The site on this thioredoxin family protein from Ruminococcus poses a mixed chemical problem. Built mostly from loops, it presents greasy side chains that a binder must cover, beside polar groups that need hydrogen-bond partners once water is displaced. The structures and binding outcomes described here are all computed predictions, not measured results.

Target sequence: MLLLPVIEIRGNSKEIFNNKDLYIVDFYASWCNPCKILLPTIEEVGRKENITIYKCNIDDNTELTKNFHIMSVPTLVFVKDGQEMKRLSGVHSKDEILTEYYSLRDSEL

Starting minibinder, 78 residues: EVEFDFNGLTIRMAIELKGGTYRVQADVVDARGRTPNFAMFVPADDLADADDDVEARLKDIVLEQLRTDYGFDDLELQ

Folding the sequences together gives this model.
């Protein structure tokens, strides 16, 4: 099954800034055990809620990682119109992630 | 490979330097059974202002992460 809302970023791609909608950037590392714990939750959030999530491996996207000042993984960054609105560090439940996402989306009114 | 206590928490910090970046796996044993785990990465160049005490600097960084992101914001260095 192809999960279109969850997208892997490679090569410090800046194409995510062309997306003007609210989205999430999941900063992770392959050597990060808590990142592996979070992964099923990220896939469920993207698939079930049709939320765009860009997965950003910090070792493959060092410039993007530095631009967001990421120092720990996992970190979820909520971005709207190219602007960071909020970040969550560490492992979080689906409900916590959705609460933040929909709060930010609703505040756009 | 470093273990220390801070305000009743036992913190284990494993440090590895790879590709010019310190990788820090932090494990915290909370007396209530909560064990927040996270990994940090700190470019070695960010610590080049210092001195030979990289371990102490990484410890401070881990403690700040615990204060800001894991609900230990009442931890004070006294």

The binder's fourth strand pairs with the target backbone, while its third strand, helix and a loop add side-chain contacts. Residues below belong to the binder unless labelled as the target's.

## Variant 1

The mutations are arginine 23 to lysine, phenylalanine 41 to leucine and aspartate 69 to glutamate. Arg23 lies against target Trp31 and forms a salt bridge with target Asp59; Phe41 nestles among target Trp31, Ile58, Thr65, Ile70, Met71 and Ser72; Asp69 hydrogen-bonds to target Ser89. The modelled interaction gets weaker, with no reliable binding geometry. Preserving charge and greasiness seems insufficient when shapes change.

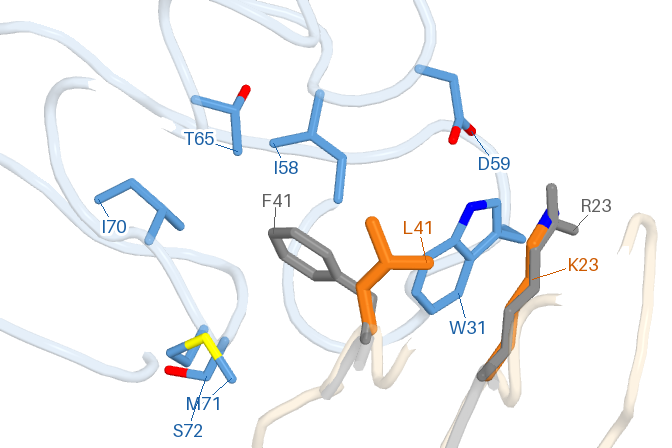
Phenylalanine 41 to leucine and arginine 23 to lysine near target Trp31 and Asp59, with old side chains gray, new ones orange and target residues blue. Each close-up shows one of several predicted models, with close polar atoms joined by dashes; the text follows the consensus of the predictions, so the two can differ.

## Variant 2

Methionine 40 to phenylalanine alters a strand contact with target Met71 and Ser72, and tyrosine 70 to phenylalanine a loop contact with target Gly90. Predicted binding is essentially unchanged. Phe40 touches target Ser72 and Phe70 covers target Ser89 and Gly90, perhaps an even trade.

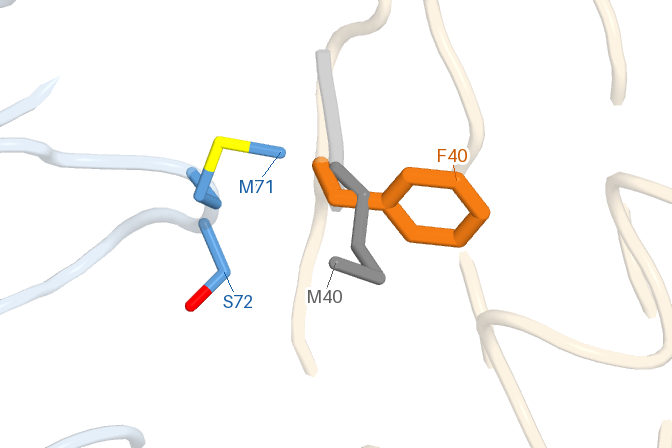
Methionine 40 to phenylalanine beside target Met71 and Ser72.

## Variant 3

Arginine 23 to tryptophan and aspartate 69 to leucine replace the partners of target Asp59 and Ser89. This variant comes out behind in the prediction and cannot be placed confidently. Losing either polar pairing could be responsible.

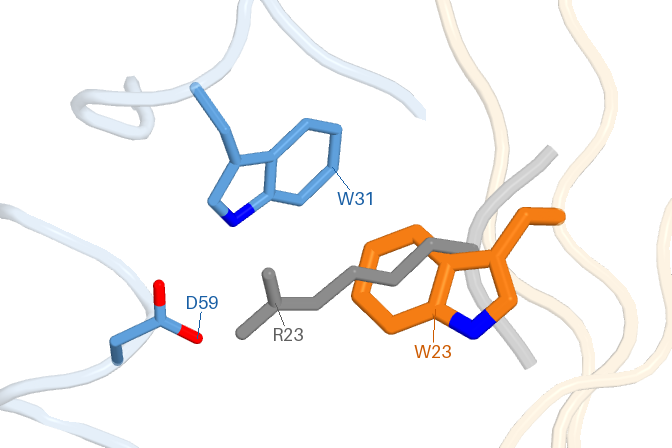
Arginine 23 to tryptophan near target Trp31 and Asp59.

## Variant 4

The helix receives isoleucine 61 to methionine and glutamine 65 to asparagine. Ile61 grazes target Met71, while Gln65 hydrogen-bonds to target Ser72. The prediction stays about level. Met61 now rests on target Met71, possibly offsetting the bond that the shorter Asn65 loses.

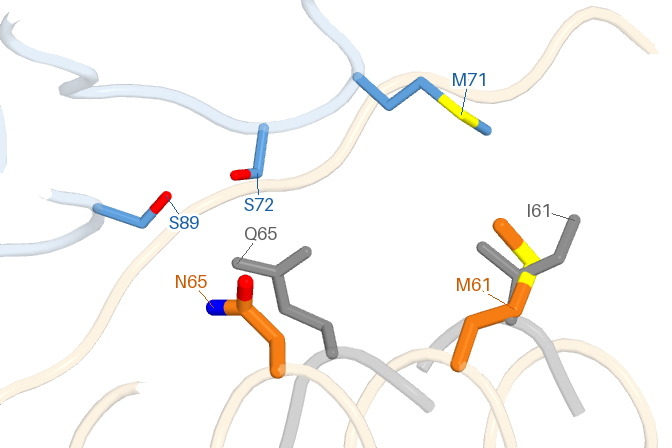
Glutamine 65 to asparagine and isoleucine 61 to methionine near target Met71 and Ser72.

## Variant 5

Alanine 39 to proline and phenylalanine 41 to glycine change residues that pair with the backbone of target Val73 and Met71; aspartate 69 to valine changes the partner of target Ser89. The result is a far poorer predicted binder, of uncertain placement. Proline lacks an amide hydrogen and glycine a side chain, so both pairing and packing probably suffer.

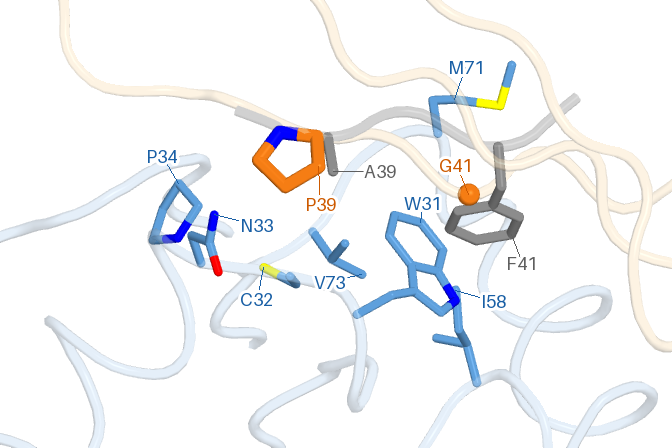
Alanine 39 to proline and phenylalanine 41 to glycine near target Trp31, Met71 and Val73.

## Variant 6

Arginine 23 to leucine alone changes the contact with target Trp31 and Asp59. The predicted effect is negative, and no dependable arrangement emerges. A greasy side chain apparently cannot replace arginine's reach and charge.

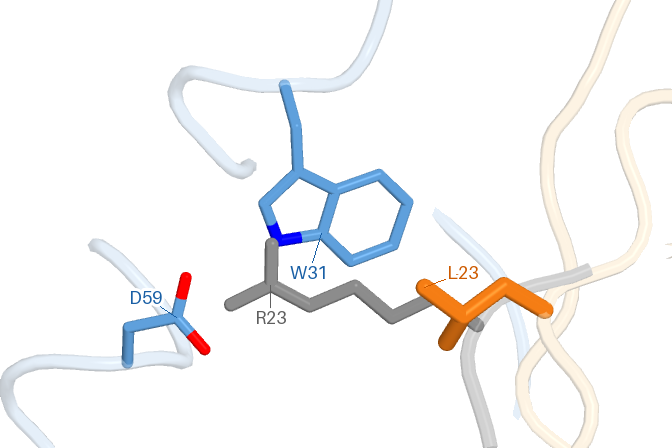
Arginine 23 to leucine beside target Trp31 and Asp59.

## Variant 7

The fourth strand takes proline 36 to threonine and asparagine 37 to valine. Pro36 has no lasting contact, while Asn37 meets target Pro34. The modelled interaction gets stronger, and this variant replaces the starting design as the running best. Val37 keeps that contact, plausibly suiting the nonpolar ring better, while Thr36 stays unengaged. Elsewhere, Gln25 gains a hydrogen bond to the backbone of target Trp31, and Tyr70 one to target Ser72.

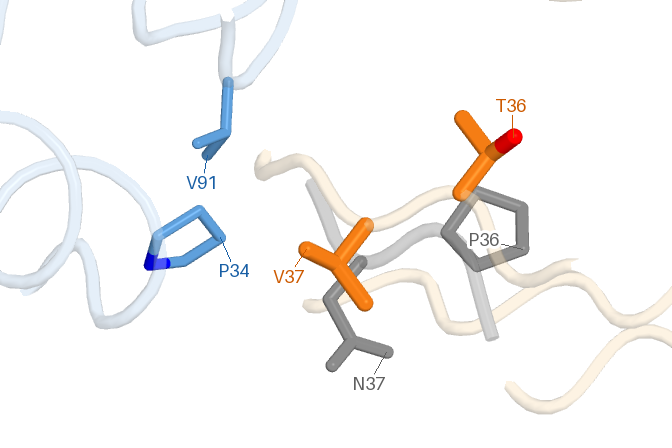
Asparagine 37 to valine and proline 36 to threonine near target Pro34 and Val91.

## Variant 8

Methionine 40 to arginine accompanies aspartate 69 to glutamate. Met40 lies on target Met71 and Ser72; Asp69 now only brushes target Ser89. The pair is predicted to diminish binding sharply. Arg40 hydrogen-bonds to the backbone of target Met71 and Glu69 to target Ser89, but Gln25 and Ala39 lose contacts with target Trp31, and Val37 leaves target Pro34. The new bonds may come at the expense of overall fit.

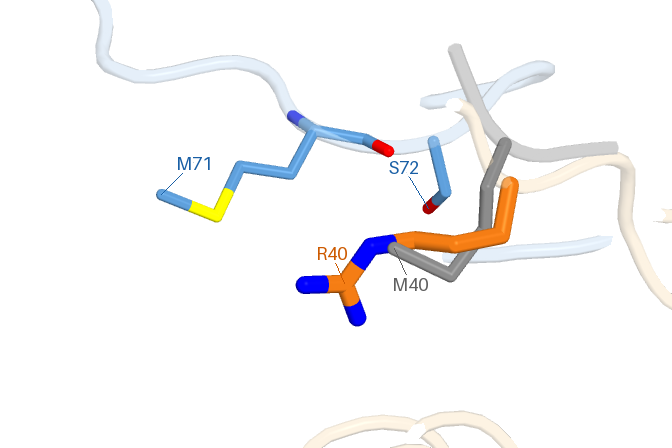
Methionine 40 to arginine beside target Met71 and Ser72.

## Variant 9

Alanine 39 to aspartate changes a methyl group lying against target Trp31 and Cys32. The variant falls far behind in the prediction. Asp39 retains those contacts and the backbone bond to target Val73, and also reaches target Pro34. The likely cost is stripping water from a charge in nonpolar surroundings.

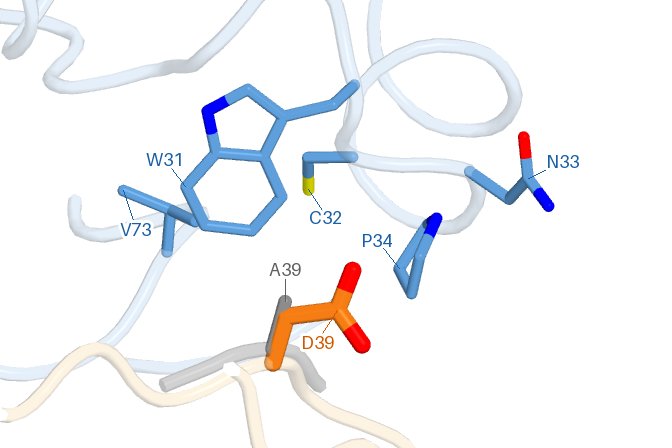
Alanine 39 to aspartate among target Trp31, Cys32, Pro34 and Val73.

## Variant 10

Methionine 40 to valine shortens the residue on target Met71 and Ser72, and tyrosine 70 to serine the one contacting target Ser72, Ser89 and Gly90. Predicted binding weakens. Val40 only skims its neighbours, and Ser70 merely grazes target Lys86 and Arg87. New hydrogen bonds from Asp69 to target Ser89 apparently cannot repay the lost packing.

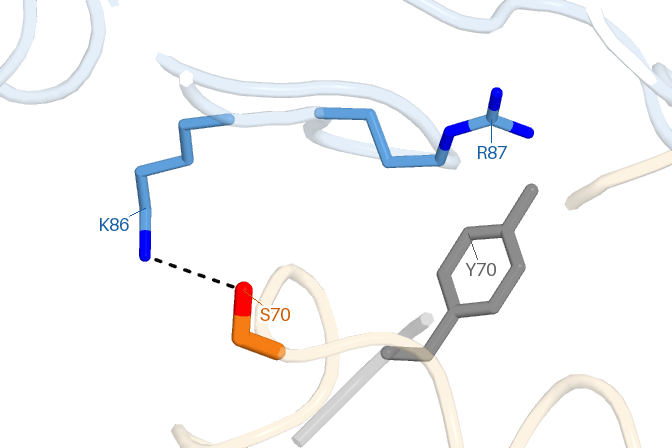
Tyrosine 70 to serine near target Lys86 and Arg87, with the old binder laid onto the new pose.

## Variant 11

This variant combines glutamine 25 to arginine, phenylalanine 38 to glutamate and phenylalanine 41 to histidine. Gln25 bonds to target Trp31, Phe38 brushes target Pro34, Ser72 and Val73, and Phe41 fills its largely nonpolar pocket. The modelled interaction gets much weaker, leaving the geometry unresolved. A more polar ring in that pocket is one possible cause.

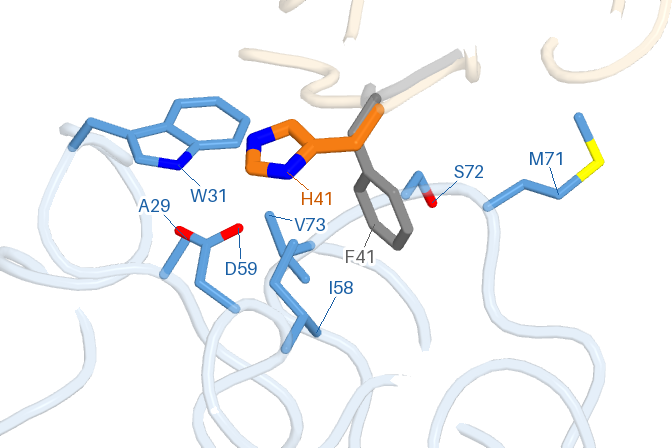
Phenylalanine 41 to histidine near target Trp31, Ile58 and Met71, overlaid on the earlier pose.

## Variant 12

Aspartate 27 to phenylalanine, in the third strand, and valine 62 to leucine, in the helix, change residues without steady target contacts. The variant comes out ahead in the prediction and becomes the running best. Neither new residue engages the target. Phe38 settles onto target Ser72 while Met40 and Gln65 lose some packing, which does not readily explain the gain.

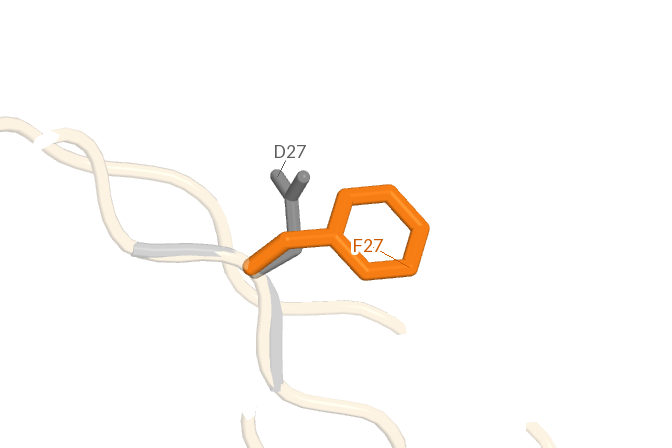
Aspartate 27 to phenylalanine, with no target residue close enough to draw.

## Variant 13

Next come glutamate 1 to glutamine, glutamine 25 to asparagine and methionine 40 to proline. Glu1 has no regular target partner, Gln25 bonds to target Trp31, and Met40 touches target Ser72. Together they are predicted to boost binding, and all are kept. Asn25 hydrogen-bonds to the backbone of target Trp31 and Asn33. Pro40 makes only glancing contact, but Ala39 gains packing against target Val73, and Gln65 bonds to the backbone of target Met71. The shorter amide may fit better, or proline may stiffen the strand.

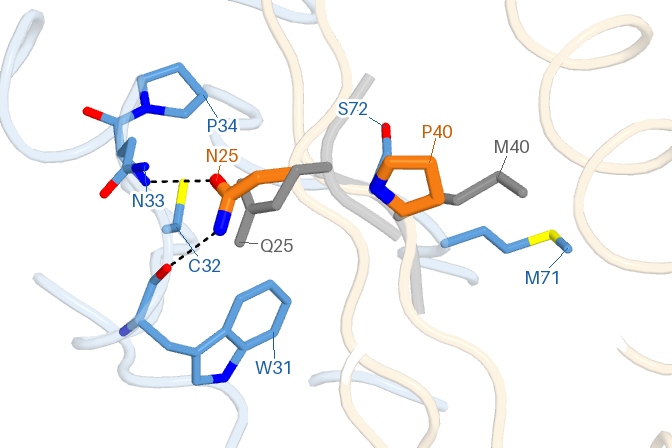
Glutamine 25 to asparagine and methionine 40 to proline near target Trp31, Asn33 and Ser72.

## Variant 14

Asparagine 7 to glutamine lengthens a loop residue with no persistent target contact. The predicted effect is positive, giving a new running best. Gln7 is equally unengaged, so the contacts offer no explanation.

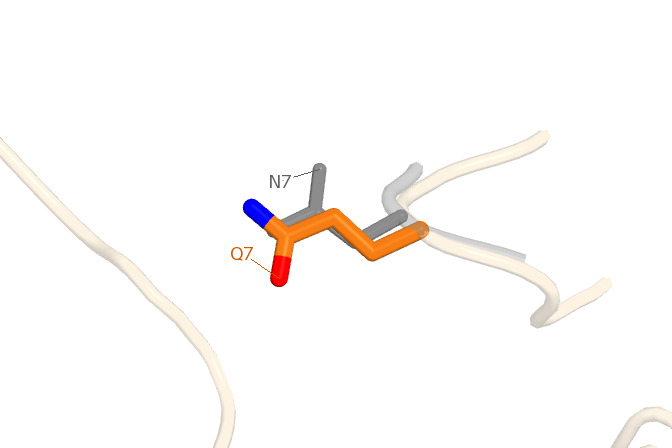
Asparagine 7 to glutamine, with no target residue close enough to draw.

## Variant 15

The mutations are valine 24 to methionine, asparagine 25 to glycine and valine 37 to leucine. Val24 grazes target Trp31, Asn25 bonds to target Trp31 and Asn33, and Val37 covers target Pro34. This is a much poorer predicted binder, with no trustworthy placement. Losing the amide or crowding the target's proline could be responsible.

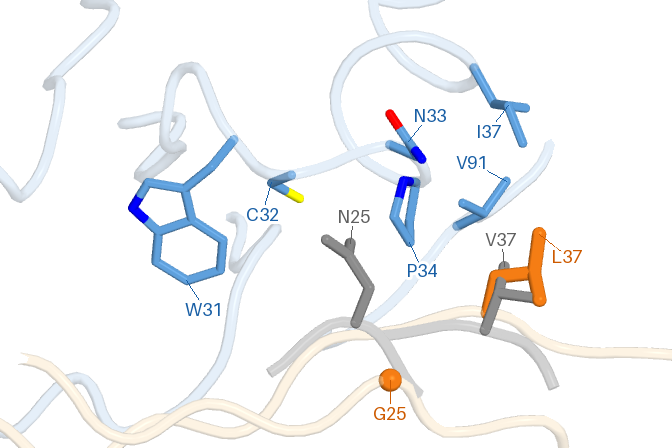
Valine 37 to leucine and asparagine 25 to glycine near target Trp31, Asn33 and Pro34.

## Variant 16

Phenylalanine 38 to tyrosine alters a light contact around target Pro34, and phenylalanine 41 to glutamine alters the pocket residue beside target Trp31. Modelled binding drops steeply, and the arrangement is uncertain. Each variant replacing Phe41 has lost ground, suggesting that its ring matters, although none changes it alone.

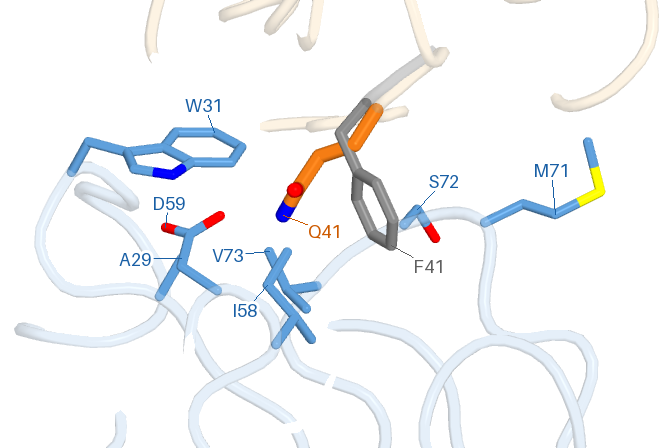
Phenylalanine 41 to glutamine near target Trp31, Ile58 and Met71, overlaid on the earlier pose.

## Variant 17

Phenylalanine 38 to serine and proline 40 to valine change residues that only skim target Ser72 and its surroundings. The predicted effect is strongly negative. Val40 meets target Ser72, but Tyr70 loses its bond there and Ala39 leaves target Trp31. The replaced residues may help position the strand.

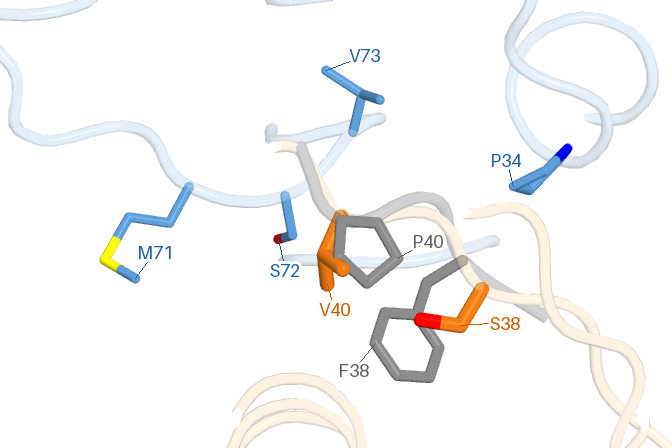
Proline 40 to valine and phenylalanine 38 to serine near target Pro34 and Ser72.

## Variant 18

Tyrosine 70 to asparagine changes the side chain that bonds to target Ser72 and covers target Ser89 and Gly90. The variant comes out far behind in the prediction. Asn70 scarcely reaches the latter pair, probably being too short for either role.

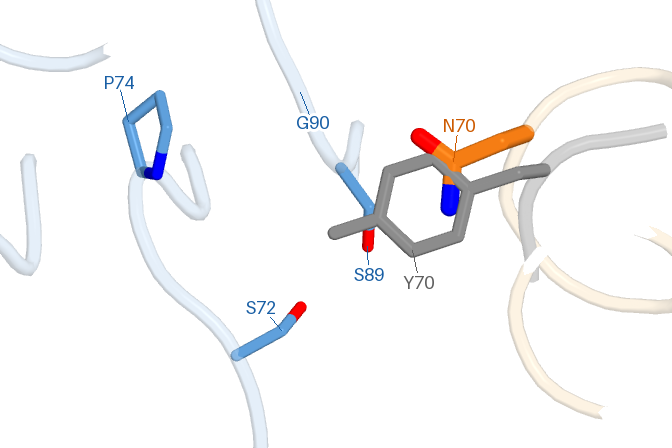
Tyrosine 70 to asparagine near target Ser72, Ser89 and Gly90.

## The resulting design

Variant 14 is the overall best, a far better predicted binder than the start. It carries the mutations of variants 7, 12, 13 and 14.

Final sequence: QVEFDFQGLTIRMAIELKGGTYRVNAFVVDARGRTTVFAPFVPADDLADADDDVEARLKDILLEQLRTDYGFDDLELQ

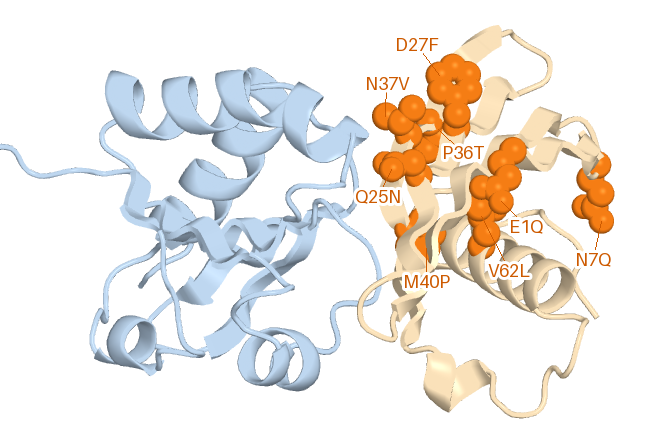
The final complex, with the target pale blue, the binder pale orange and mutated side chains as orange spheres.

The predictions favor a strand paired with target Met71 and Val73, carrying a small, uncharged Ala39, an aromatic Phe41 and a compact, nonpolar Val37. Around it, they favor a long, positive Arg23 for target Trp31 and Asp59, amides at 25 and 65 for the target backbone, and Tyr70 for both packing and hydrogen bonding.

The predictions for single mutations argue most directly against leucine at 23, aspartate at 39 and asparagine at 70. Those for combined mutations also caution against removing the rings of Phe38 and Phe41, or adding hydrogen bonds at the cost of packing around target Trp31 and Pro34.